The site on the FAD assembly factor SdhE from Alphaproteobacteria poses a problem of mixed chemistry. A helix rich in lysine and arginine, with exposed leucines and a histidine, runs into a tyrosine-bearing loop beside an acidic patch. An antibody Fv must accommodate both charges and the nonpolar surface among them.

Target: MAEDIEIRRKRLLHRSLYTGMKEVDILLGSFARRHLQTFTEVELDQYETLLESYDDPQIYAWAIGRDPVPPHLDTGVMKLLKAYKLSF

Starting Fv: VH: QVQLVQSGAEVKKPGASVKVSCKASGYIYQPRMIHWVRQAPGQGLEWMGYIHPSSSTTKYAQNFQDRVTMTRDTSISTAYMELSRLRSDDTAVYYCARGPVRHYPNDLDYWGQGTTVTVSS VL: DIVMSQSPSSLSASVGDRVTITCKSSQSLYDPLLDLDELAWYQQKPGKSPKLLIYWGSVRASGVPDRFSGSGSGTDFTLTISSLQPEDFATYYCQQIKTPGTFGQGTKLEIK

Structure prediction before any mutation:
């Protein structure tokens, strides 16, 4: 049974905004607001898999370049996340 | 299809400990928060805490902080809840439940069948 | 801490009746960024585990019949069963999901 795509995007946005860590909430929330509406189903799958498989501190460390991304995780969505910059 | 299957009923004496297991099954099971909720006879639902099945990060309700330990074994897709220093008012059905997203706050979309724990002299 | 209050504590009704159950939170559950309320409703039959009915205040979970609907926003929420069926006699719980889960005390719906 397929989840409605707009409900899926709202669910992933909710997940991205409320990580429990202020710095991560800001980065992932901003990233998700910018990108989720234009993600293909493949990109939604990649993003959801990332969020479901790893702790937010680890995802944050990869996103800001503190830790190197394992090659098998360096997908299109991960590349977008690594390149993402917060704007003022 | 996602299923949460819990270990069987337990009878314990006051002062003992109990460890309840919750095995997740389904070929495309993604790591999700596993919550534990209990229900004393004739009472409502009481949230106990959660564990993340990949990272083992936990959070416990204040009332259980000093007596509960939640763990997991990823090799068998199983979460555990251990409650120590049991009292008669710990008699309850203990449920595991899965949230629809990785972190709280989460609604609980799949529930185990429950494990009855009876604490009596 | 967010306190959840349900009313009534119990309710007697007949098959075919329209039933409403209310849930009030001590703090707003509305999220203006997502335009949703962090509120869920569960059904629990005797001897069974709870079943998710409604999430985000008003979104029906998969497989839940159309007669169940959630409404309200902020602090005041209502679960409505539009035409009560025999299988609907159960206890109903609301849960705030803005912080680690707090449940209402439950509303027992009994056959009249």
């Amino acid at each position: 049974m397929a989840e409605d795509i707009e409900i899926r995007r709202k669910r992933l946005l909710h997940r991205s905004l409320y990580t429990g860590m202020k710095e991560v909430d800001i980065l992932l929330g901003s990233f998700a607001r910018r990108h989720l509406q234009t993600f293909t189903e493949v990109e939604l799958d990649q993003y959801e898999t990332l969020l479901e498989s790893y702790d937010d501190p680890q995802i944050y460390a990869w996103a800001i370049g503190r830790d190197p991304v394992p090659p098998h995780l360096d997908t299109g969505v991960m590349k977008l996340l690594k390149a993402y910059k917060l704007s003022f | 299809q996602v299923q949460l299957v819990q270990s069987g009923a337990e009878v314990k004496k006051p002062g003992a400990s109990v460890k309840v297991s919750c095995k997740a099954s389904g070929y495309i099971y993604q790591p999700r928060m596993i919550h534990w909720v209990r229900q004393a006879p004739g009472q409502g639902l009481e949230w106990m805490g959660y564990i993340h099945p990949s990272s083992s990060t936990t959070k416990y309700a204040q009332n259980f902080q000093d007596r509960v330990t939640m763990t997991r074994d990823t090799s068998i897709s199983t979460a555990y809840m251990e409650l120590s220093r049991l009292r008669s008012d710990d008699t309850a059905v203990y449920y595991c439940a899965r949230g629809p997203v990785r972190h709280y706050p989460n609604d609980l979309d799949y529930w185990g069948q429950g494990t009855t724990v009876t604490v009596s002299s | 801490d967010i306190v959840m209050s349900q009313s009534p504590s119990s309710l007697s009704a007949s098959v075919g009746d329209r039933v409403t159950i209310t849930c009030k939170s001590s703090q707003s559950l509305y999220d203006p960024l997502l335009d949703l309320d962090e509120l869920a409703w569960y059904q629990q039959k005797p001897g069974k585990s709870p079943k998710l009915l409604i999430y985000w205040g008003s979104v029906r979970a998969s497989g839940v019949p159309d007669r169940f609907s959630g409404s309200g926003s902020g602090t005041d929420f209502t679960l409505t069963i539009s035409s009560l069926q025999p299988e609907d006699f159960a206890t109903y719980y609301c849960q705030q999901i803005k912080t680690p889960g707090t449940f209402g005390q439950g509303t027992k719906l009994e056959i009249k």

All complexes here are modelled, and all outcomes are predictions drawn from them, not measurements. H: and L: mark the binder's heavy and light chains, target residues have no prefix, and numbering is sequential along each chain. Each mutant is built on the baseline, the best design so far.

## Mutant 1: CDR-L1 and CDR-L2

L:L34Y, L:D35Y, L:L36E and L:W56Y all face the basic helix. L:L34 hydrogen-bonds to K10 through its backbone and lies against L13, H14, L17 and Y18. L:D35 grazes K10, L:L36 meets K10 and H14, and L:W56 covers K10 and R11. With these substitutions, the Fv is predicted to bind worse, so the baseline stays. No reliable pose emerges to show which is responsible.

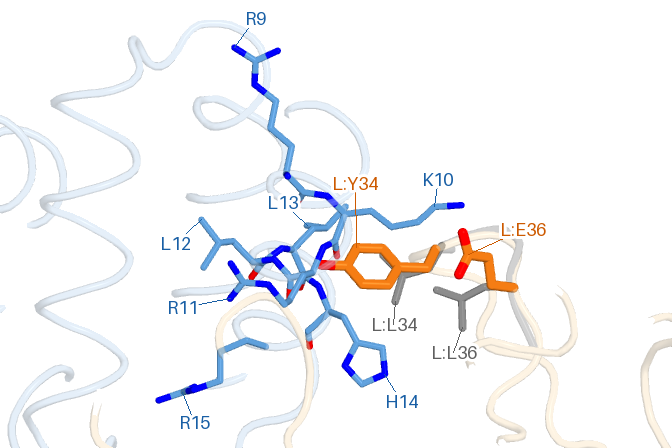
L:L34Y and L:L36E are overlaid on the earlier pose beside R9 through R15, with old side chains gray, new ones orange and target residues blue. These views use one predicted model apiece and draw its polar contacts as dashes; some don't hold up in repeat predictions, and the text doesn't count them.

## Mutant 2: Polar contacts on both chains

This mutant combines H:R32Y, H:S54L, L:L34V and L:E38L. H:R32 forms a salt bridge with E52, H:S54 has no stable partner, L:L34 sits on the helix, and L:E38 hydrogen-bonds to H14. The predicted verdict is an impaired binder, which is set aside. The pose is uncertain, though removing the partners of E52 and H14 is a plausible cost.

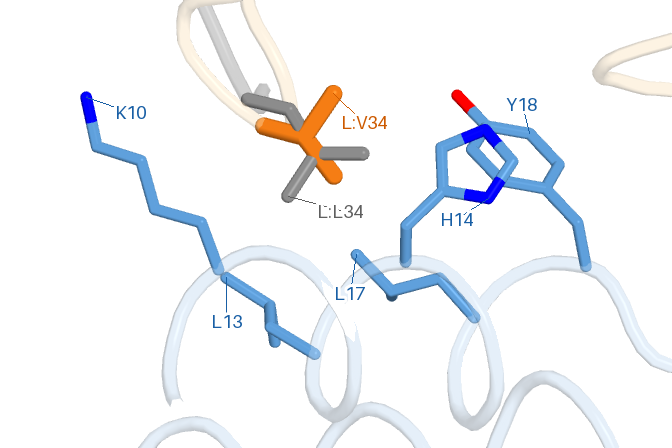
L:L34V is shown with K10, L13, H14, L17 and Y18.

## Mutant 3: Arginine beside L17

L:L33R replaces a leucine resting on L17. Computed affinity stands about level with the baseline's, and the leucine stays. The arginine lies along L17 and Y18 but approaches the target's R33, so repulsion may cancel the added packing.

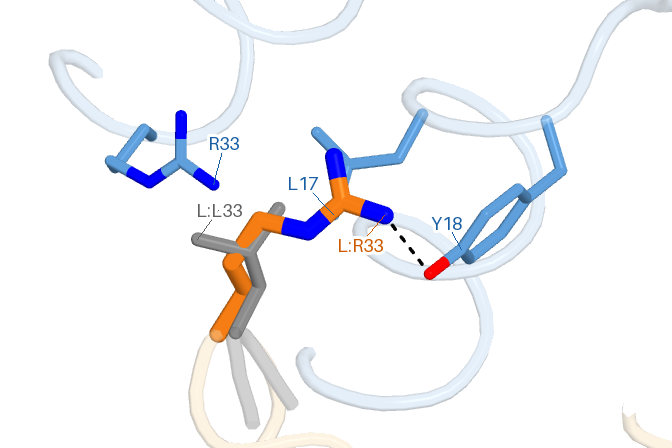
L:L33R is shown with L17, Y18 and R33.

## Mutant 4: Around CDR-H3

H:S55N comes with H:V101Q, H:Y104E and H:P105L. H:S55 makes no lasting contact, H:V101 leans on R15, and H:Y104 and H:P105 only brush Y18 and H14, respectively. So changed, the Fv is expected to bind better, and it becomes the baseline.

H:Q101 hydrogen-bonds to the R11 backbone and lies against R11 and R15, while H:L105 and H:H103 meet Y18. H:R102 gains a salt bridge to D55. Neither H:N55 nor H:E104 holds a contact, so the glutamine and leucine are the likelier contributors, though neither is tested alone.

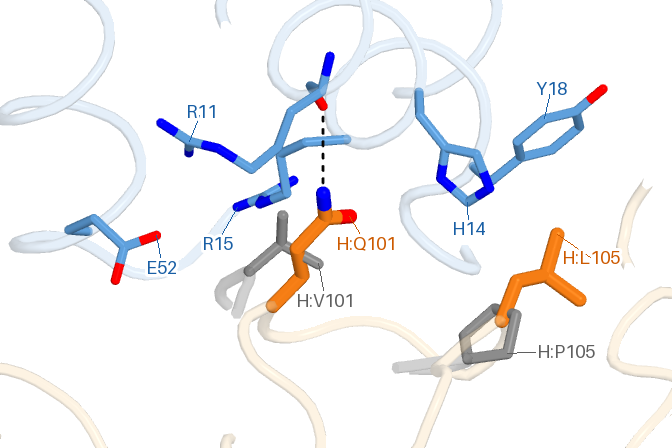
H:V101Q and H:P105L are shown with R11, H14, R15 and Y18.

## Mutant 5: Either side of H:R102

H:Q101R replaces the glutamine bonded to R11, and H:H103S removes a ring touching R15, Y18 and T19. The modelled verdict is a roughly equivalent binder, and neither is kept. H:R101 still touches R11 but lacks the backbone bond, while H:S103 hydrogen-bonds to H14 and the Y18 backbone. A loss at one position may offset a gain at the other.

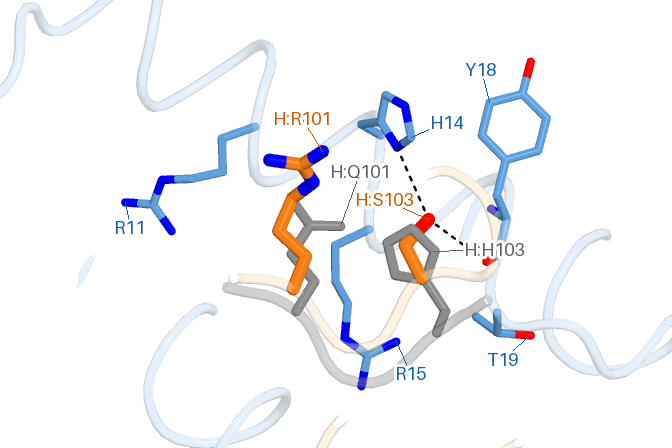
H:H103S and H:Q101R are shown with R11, H14, R15, Y18 and T19.

## Mutant 6: Smaller, branched side chains

H:Y29T replaces a tyrosine skimming E52, and L:L34V shortens the leucine spanning L13, H14, L17 and Y18. Predicted affinity rises above the baseline's, and both are carried forward.

H:T29 remains peripheral. L:V34 keeps L13 and H14, neighbouring L:D35 gains a salt bridge to K10, and H:E104 bonds to Y18 backbone to backbone. The valine may let CDR-L1 settle differently, but its share is not isolated, and it also appeared in the impaired mutant 2.

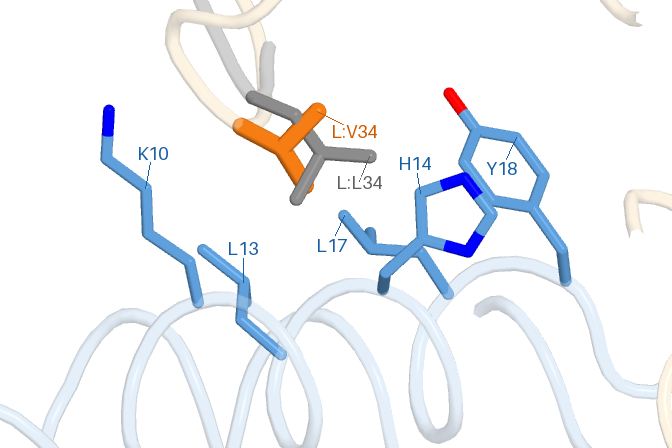
L:L34V is shown against K10, L13, H14, L17 and Y18.

## Mutant 7: Aromatics and a charge reversal

Here the substitutions are H:H52F, H:R102E, L:L33Y and L:V34Y. H:H52 hydrogen-bonds to the T19 backbone, H:R102 engages D55 and the backbone of L51 and Y54, and the light-chain pair covers L13, H14 and L17. With these changes, binding is predicted to be far worse, and the baseline stands. There is no dependable pose, but a glutamate facing the acidic patch would probably be repelled, and the tyrosines may crowd the helix.

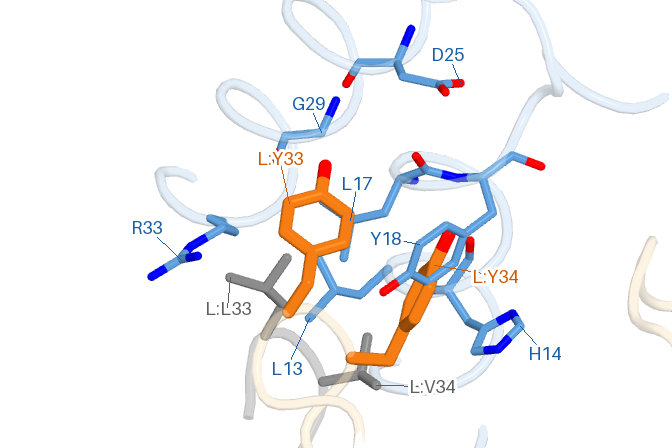
L:V34Y and L:L33Y are overlaid on the earlier pose near L13, H14, L17, Y18 and R33.

## Mutant 8: Facing the tyrosine loop

H:N55Y changes a residue just reaching M21, and H:E104R one whose backbone bonds to that of Y18. The computed verdict is an impaired binder, and both are dropped. H:Y55 meets G20, M21 and P57, but the pose shifts, H:Q101 loses its packing, and H:R102 loses its bridge to D55. H:R104 lies against R11, so charge repulsion may contribute.

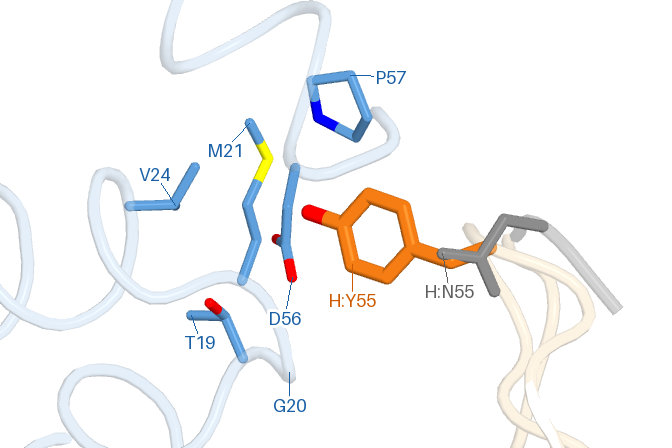
H:N55Y is shown with T19, G20, M21 and P57.

## Mutant 9: The CDR-L2 tryptophan

L:W56Q alone replaces the indole lying over K10 and R11. Modelled affinity falls far below the baseline's, so tryptophan stays. The glutamine scarcely reaches R11, and H:H103 loses its packing against H14. Lysine and arginine have long nonpolar stems, which a broad ring probably covers much better than a flexible amide.

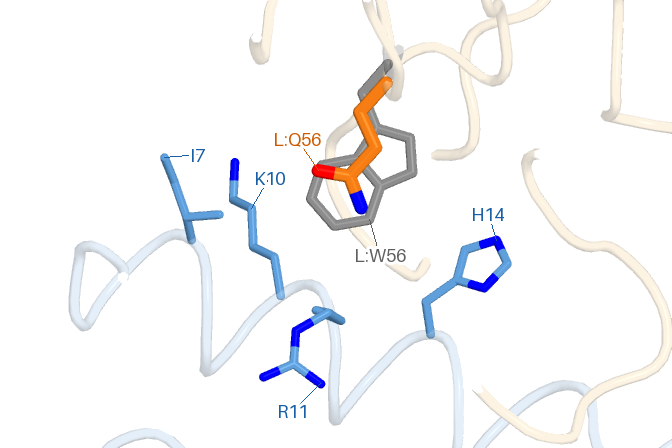
L:W56Q is shown with I7, K10, R11 and H14.

## Mutant 10: An indole at the acidic patch

H:R102W replaces the arginine paired with D55, and L:L36S a leucine touching H14. If both are made, the Fv is expected to bind far worse, and neither is kept. The tryptophan rests on R15, D55 and D56 without the arginine's salt bridge or hydrogen bonds. L:S36 hydrogen-bonds to K10, while L:D35 loses its bridge there. Lost charge pairing at either place could explain the drop.

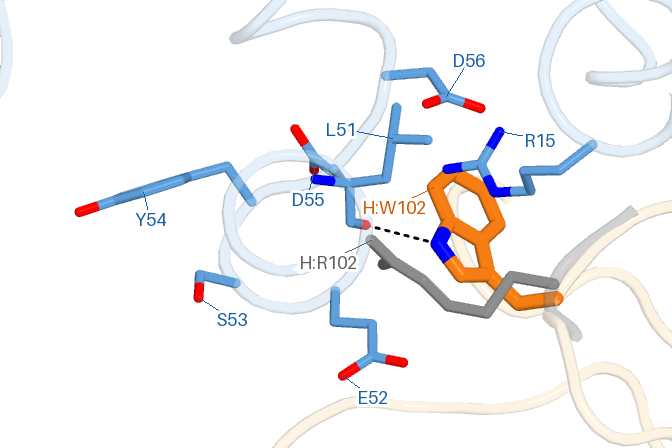
H:R102W is shown with R15 and L51 through D56.

## Mutant 11: Serine on its own

H:H103S returns alone, replacing a histidine that now hydrogen-bonds to H14 and touches R15 and Y18. The predicted verdict is an improved binder, which becomes the baseline. The serine bonds to the Y18 backbone, while H:R102 gains a bond from its own backbone to R15 and trades D55 for D56. A small hydroxyl side chain seems to let the loop fit more closely. H:Q101R may have masked this benefit in mutant 5, although that baseline was different.

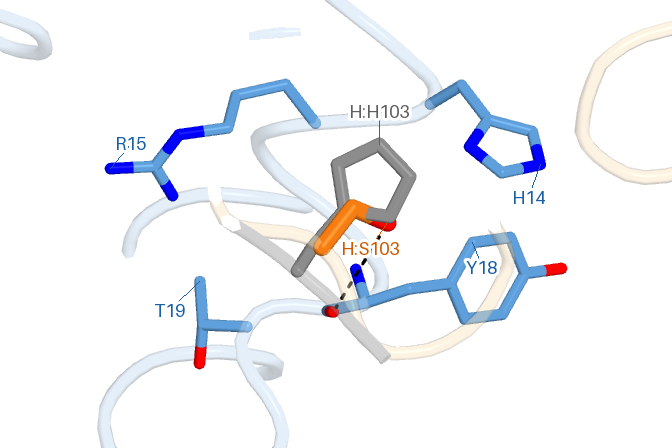
H:H103S is shown with H14, R15, Y18 and T19.

## Mutant 12: CDR-H3 and the light framework

H:L105G removes the side chain resting on Y18, and L:Y55T changes a framework tyrosine grazing I7. Computed affinity stands far below that of the baseline, which is retained. H:G105 only brushes H14, and L:T55 has no stable partner. The pose shifts, and H:H52 and H:Q101 lose their bonds to T19 and R11. Lost packing and a more flexible loop are likely causes, though the tyrosine may also have a supporting role.

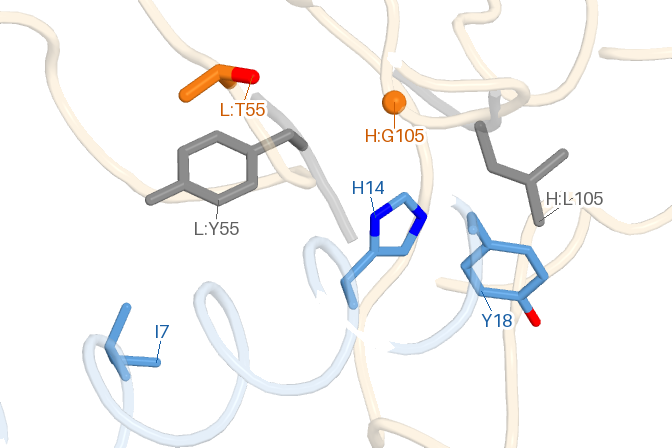
H:L105G and L:Y55T are shown with I7, H14 and Y18.

## Mutant 13: Leucine isomers in CDR-L1

L:L33I and L:L36I reshape the leucines on L17 and H14, respectively. With both made, the Fv is predicted to bind better and becomes the baseline. L:I33 keeps L17 and reaches R33 without bringing a positive charge, unlike the arginine of mutant 3. L:I36 only skims K10 and H14, while L:W56 extends onto H14. A better fit along the helix is plausible, but the credit cannot be divided.

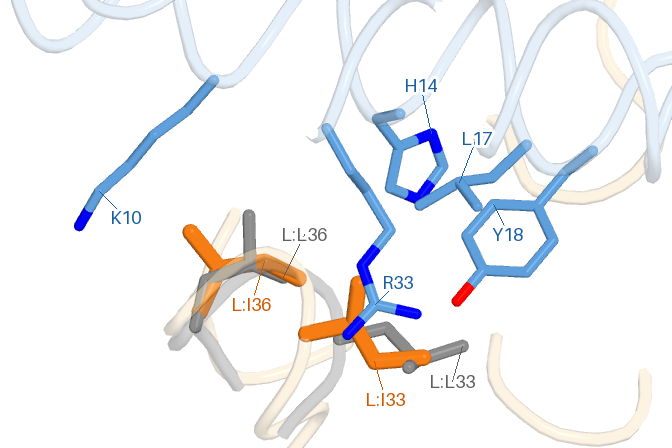
L:L33I and L:L36I are shown with K10, H14, L17, Y18 and R33.

## Mutant 14: Rings and a leucine at polar positions

This mutant carries H:Q30F, H:R32H, H:R102L and L:D31Y. H:Q30 bonds to the S53 backbone, H:R32 pairs with E52, H:R102 bridges to D55 and D56, and L:D31 bonds to Y18. The modelled verdict is a severely impaired binder, which is discarded. H:F30 and H:H32 hold no lasting contact, and H:L102 touches R15 and D56 but offers no charge. L:Y31 preserves the Y18 bond, so the loss probably lies along the acidic patch.

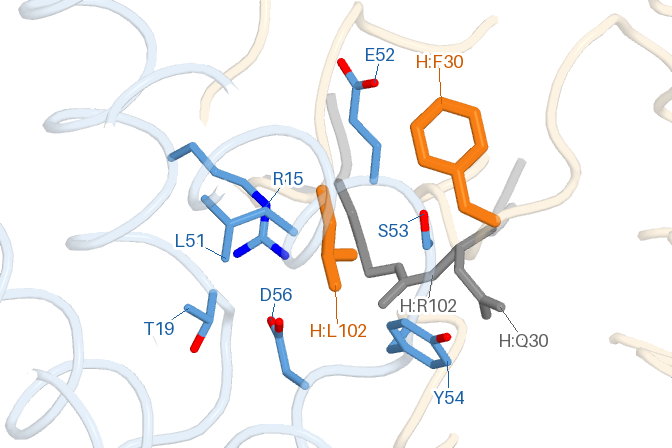
H:R102L and H:Q30F are shown with R15, E52, S53, Y54 and D56.

## Mutant 15: Glutamine and methionine

H:R102Q neutralizes the partner of D55 and D56, and L:I36M replaces a residue lightly touching K10 and H14. Predicted affinity lies far below the baseline's, and neither is kept. H:Q102 hydrogen-bonds to D56 and L:M36 rests on K10, but the arginine's salt bridges are gone, as is the bond from H:S54 to D55. A neutral hydrogen bond appears a poor replacement for charge here, though the methionine may share the blame.

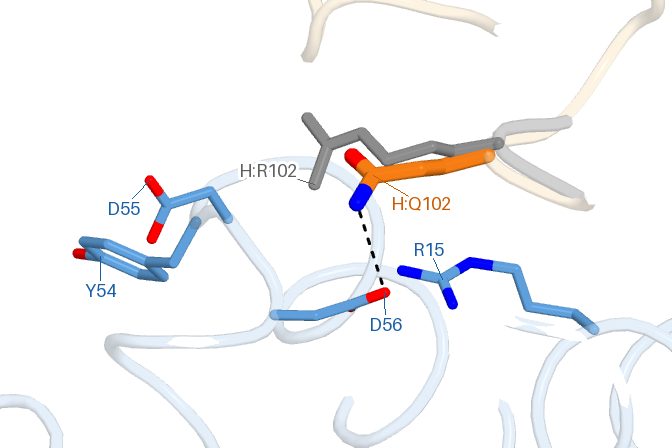
H:R102Q is shown with R15, Y54, D55 and D56.

## What the predictions favor

The best design is mutant 13, predicted to bind far better than the start. It carries H:Y29T, H:S55N, H:V101Q, H:H103S, H:Y104E, H:P105L, L:L33I, L:L34V and L:L36I.

Final Fv: VH: QVQLVQSGAEVKKPGASVKVSCKASGYITQPRMIHWVRQAPGQGLEWMGYIHPSNSTTKYAQNFQDRVTMTRDTSISTAYMELSRLRSDDTAVYYCARGPQRSELNDLDYWGQGTTVTVSS VL: DIVMSQSPSSLSASVGDRVTITCKSSQSLYDPIVDIDELAWYQQKPGKSPKLLIYWGSVRASGVPDRFSGSGSGTDFTLTISSLQPEDFATYYCQQIKTPGTFGQGTKLEIK

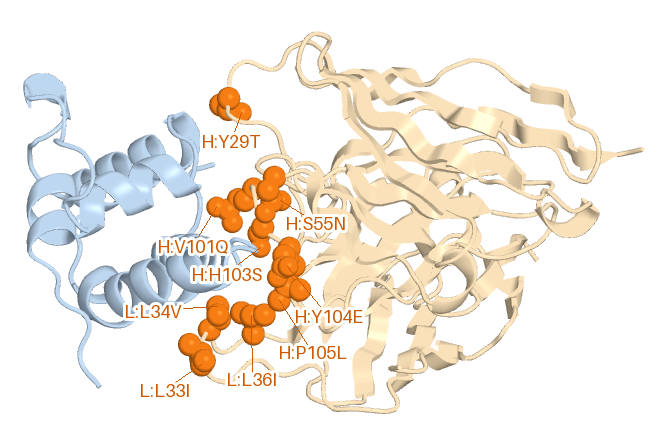
The final complex is shown with the target pale blue, the binder pale orange and side chains that differ from the start as orange spheres.

The clearest preferences come from single substitutions: tryptophan at L:56 over K10 and R11, and a small hydrogen-bonding serine at H:103 beside the Y18 backbone. At the acidic patch, the predictions favor H:R102 against D55 and D56, supported by H:R32 on E52 and the polar H:Q30 and H:S54. Every mutant replacing H:R102 is predicted to bind far worse, although each carries other substitutions.

Along the helix and loop, the favored design places glutamine at H:101 to bond with R11, leucine at H:105 on Y18, and compact branched hydrophobes at L:33, L:34 and L:36. Around them, L:D35, L:E38 and L:D31 supply polar partners for K10, H14 and Y18.

The predictions argue against removing positive charge opposite the acidic patch or giving up the indole at L:56. With less certainty, since the substitutions came in groups, they also disfavor glycine at H:105, tyrosine at L:34 and arginine at H:104 near R11.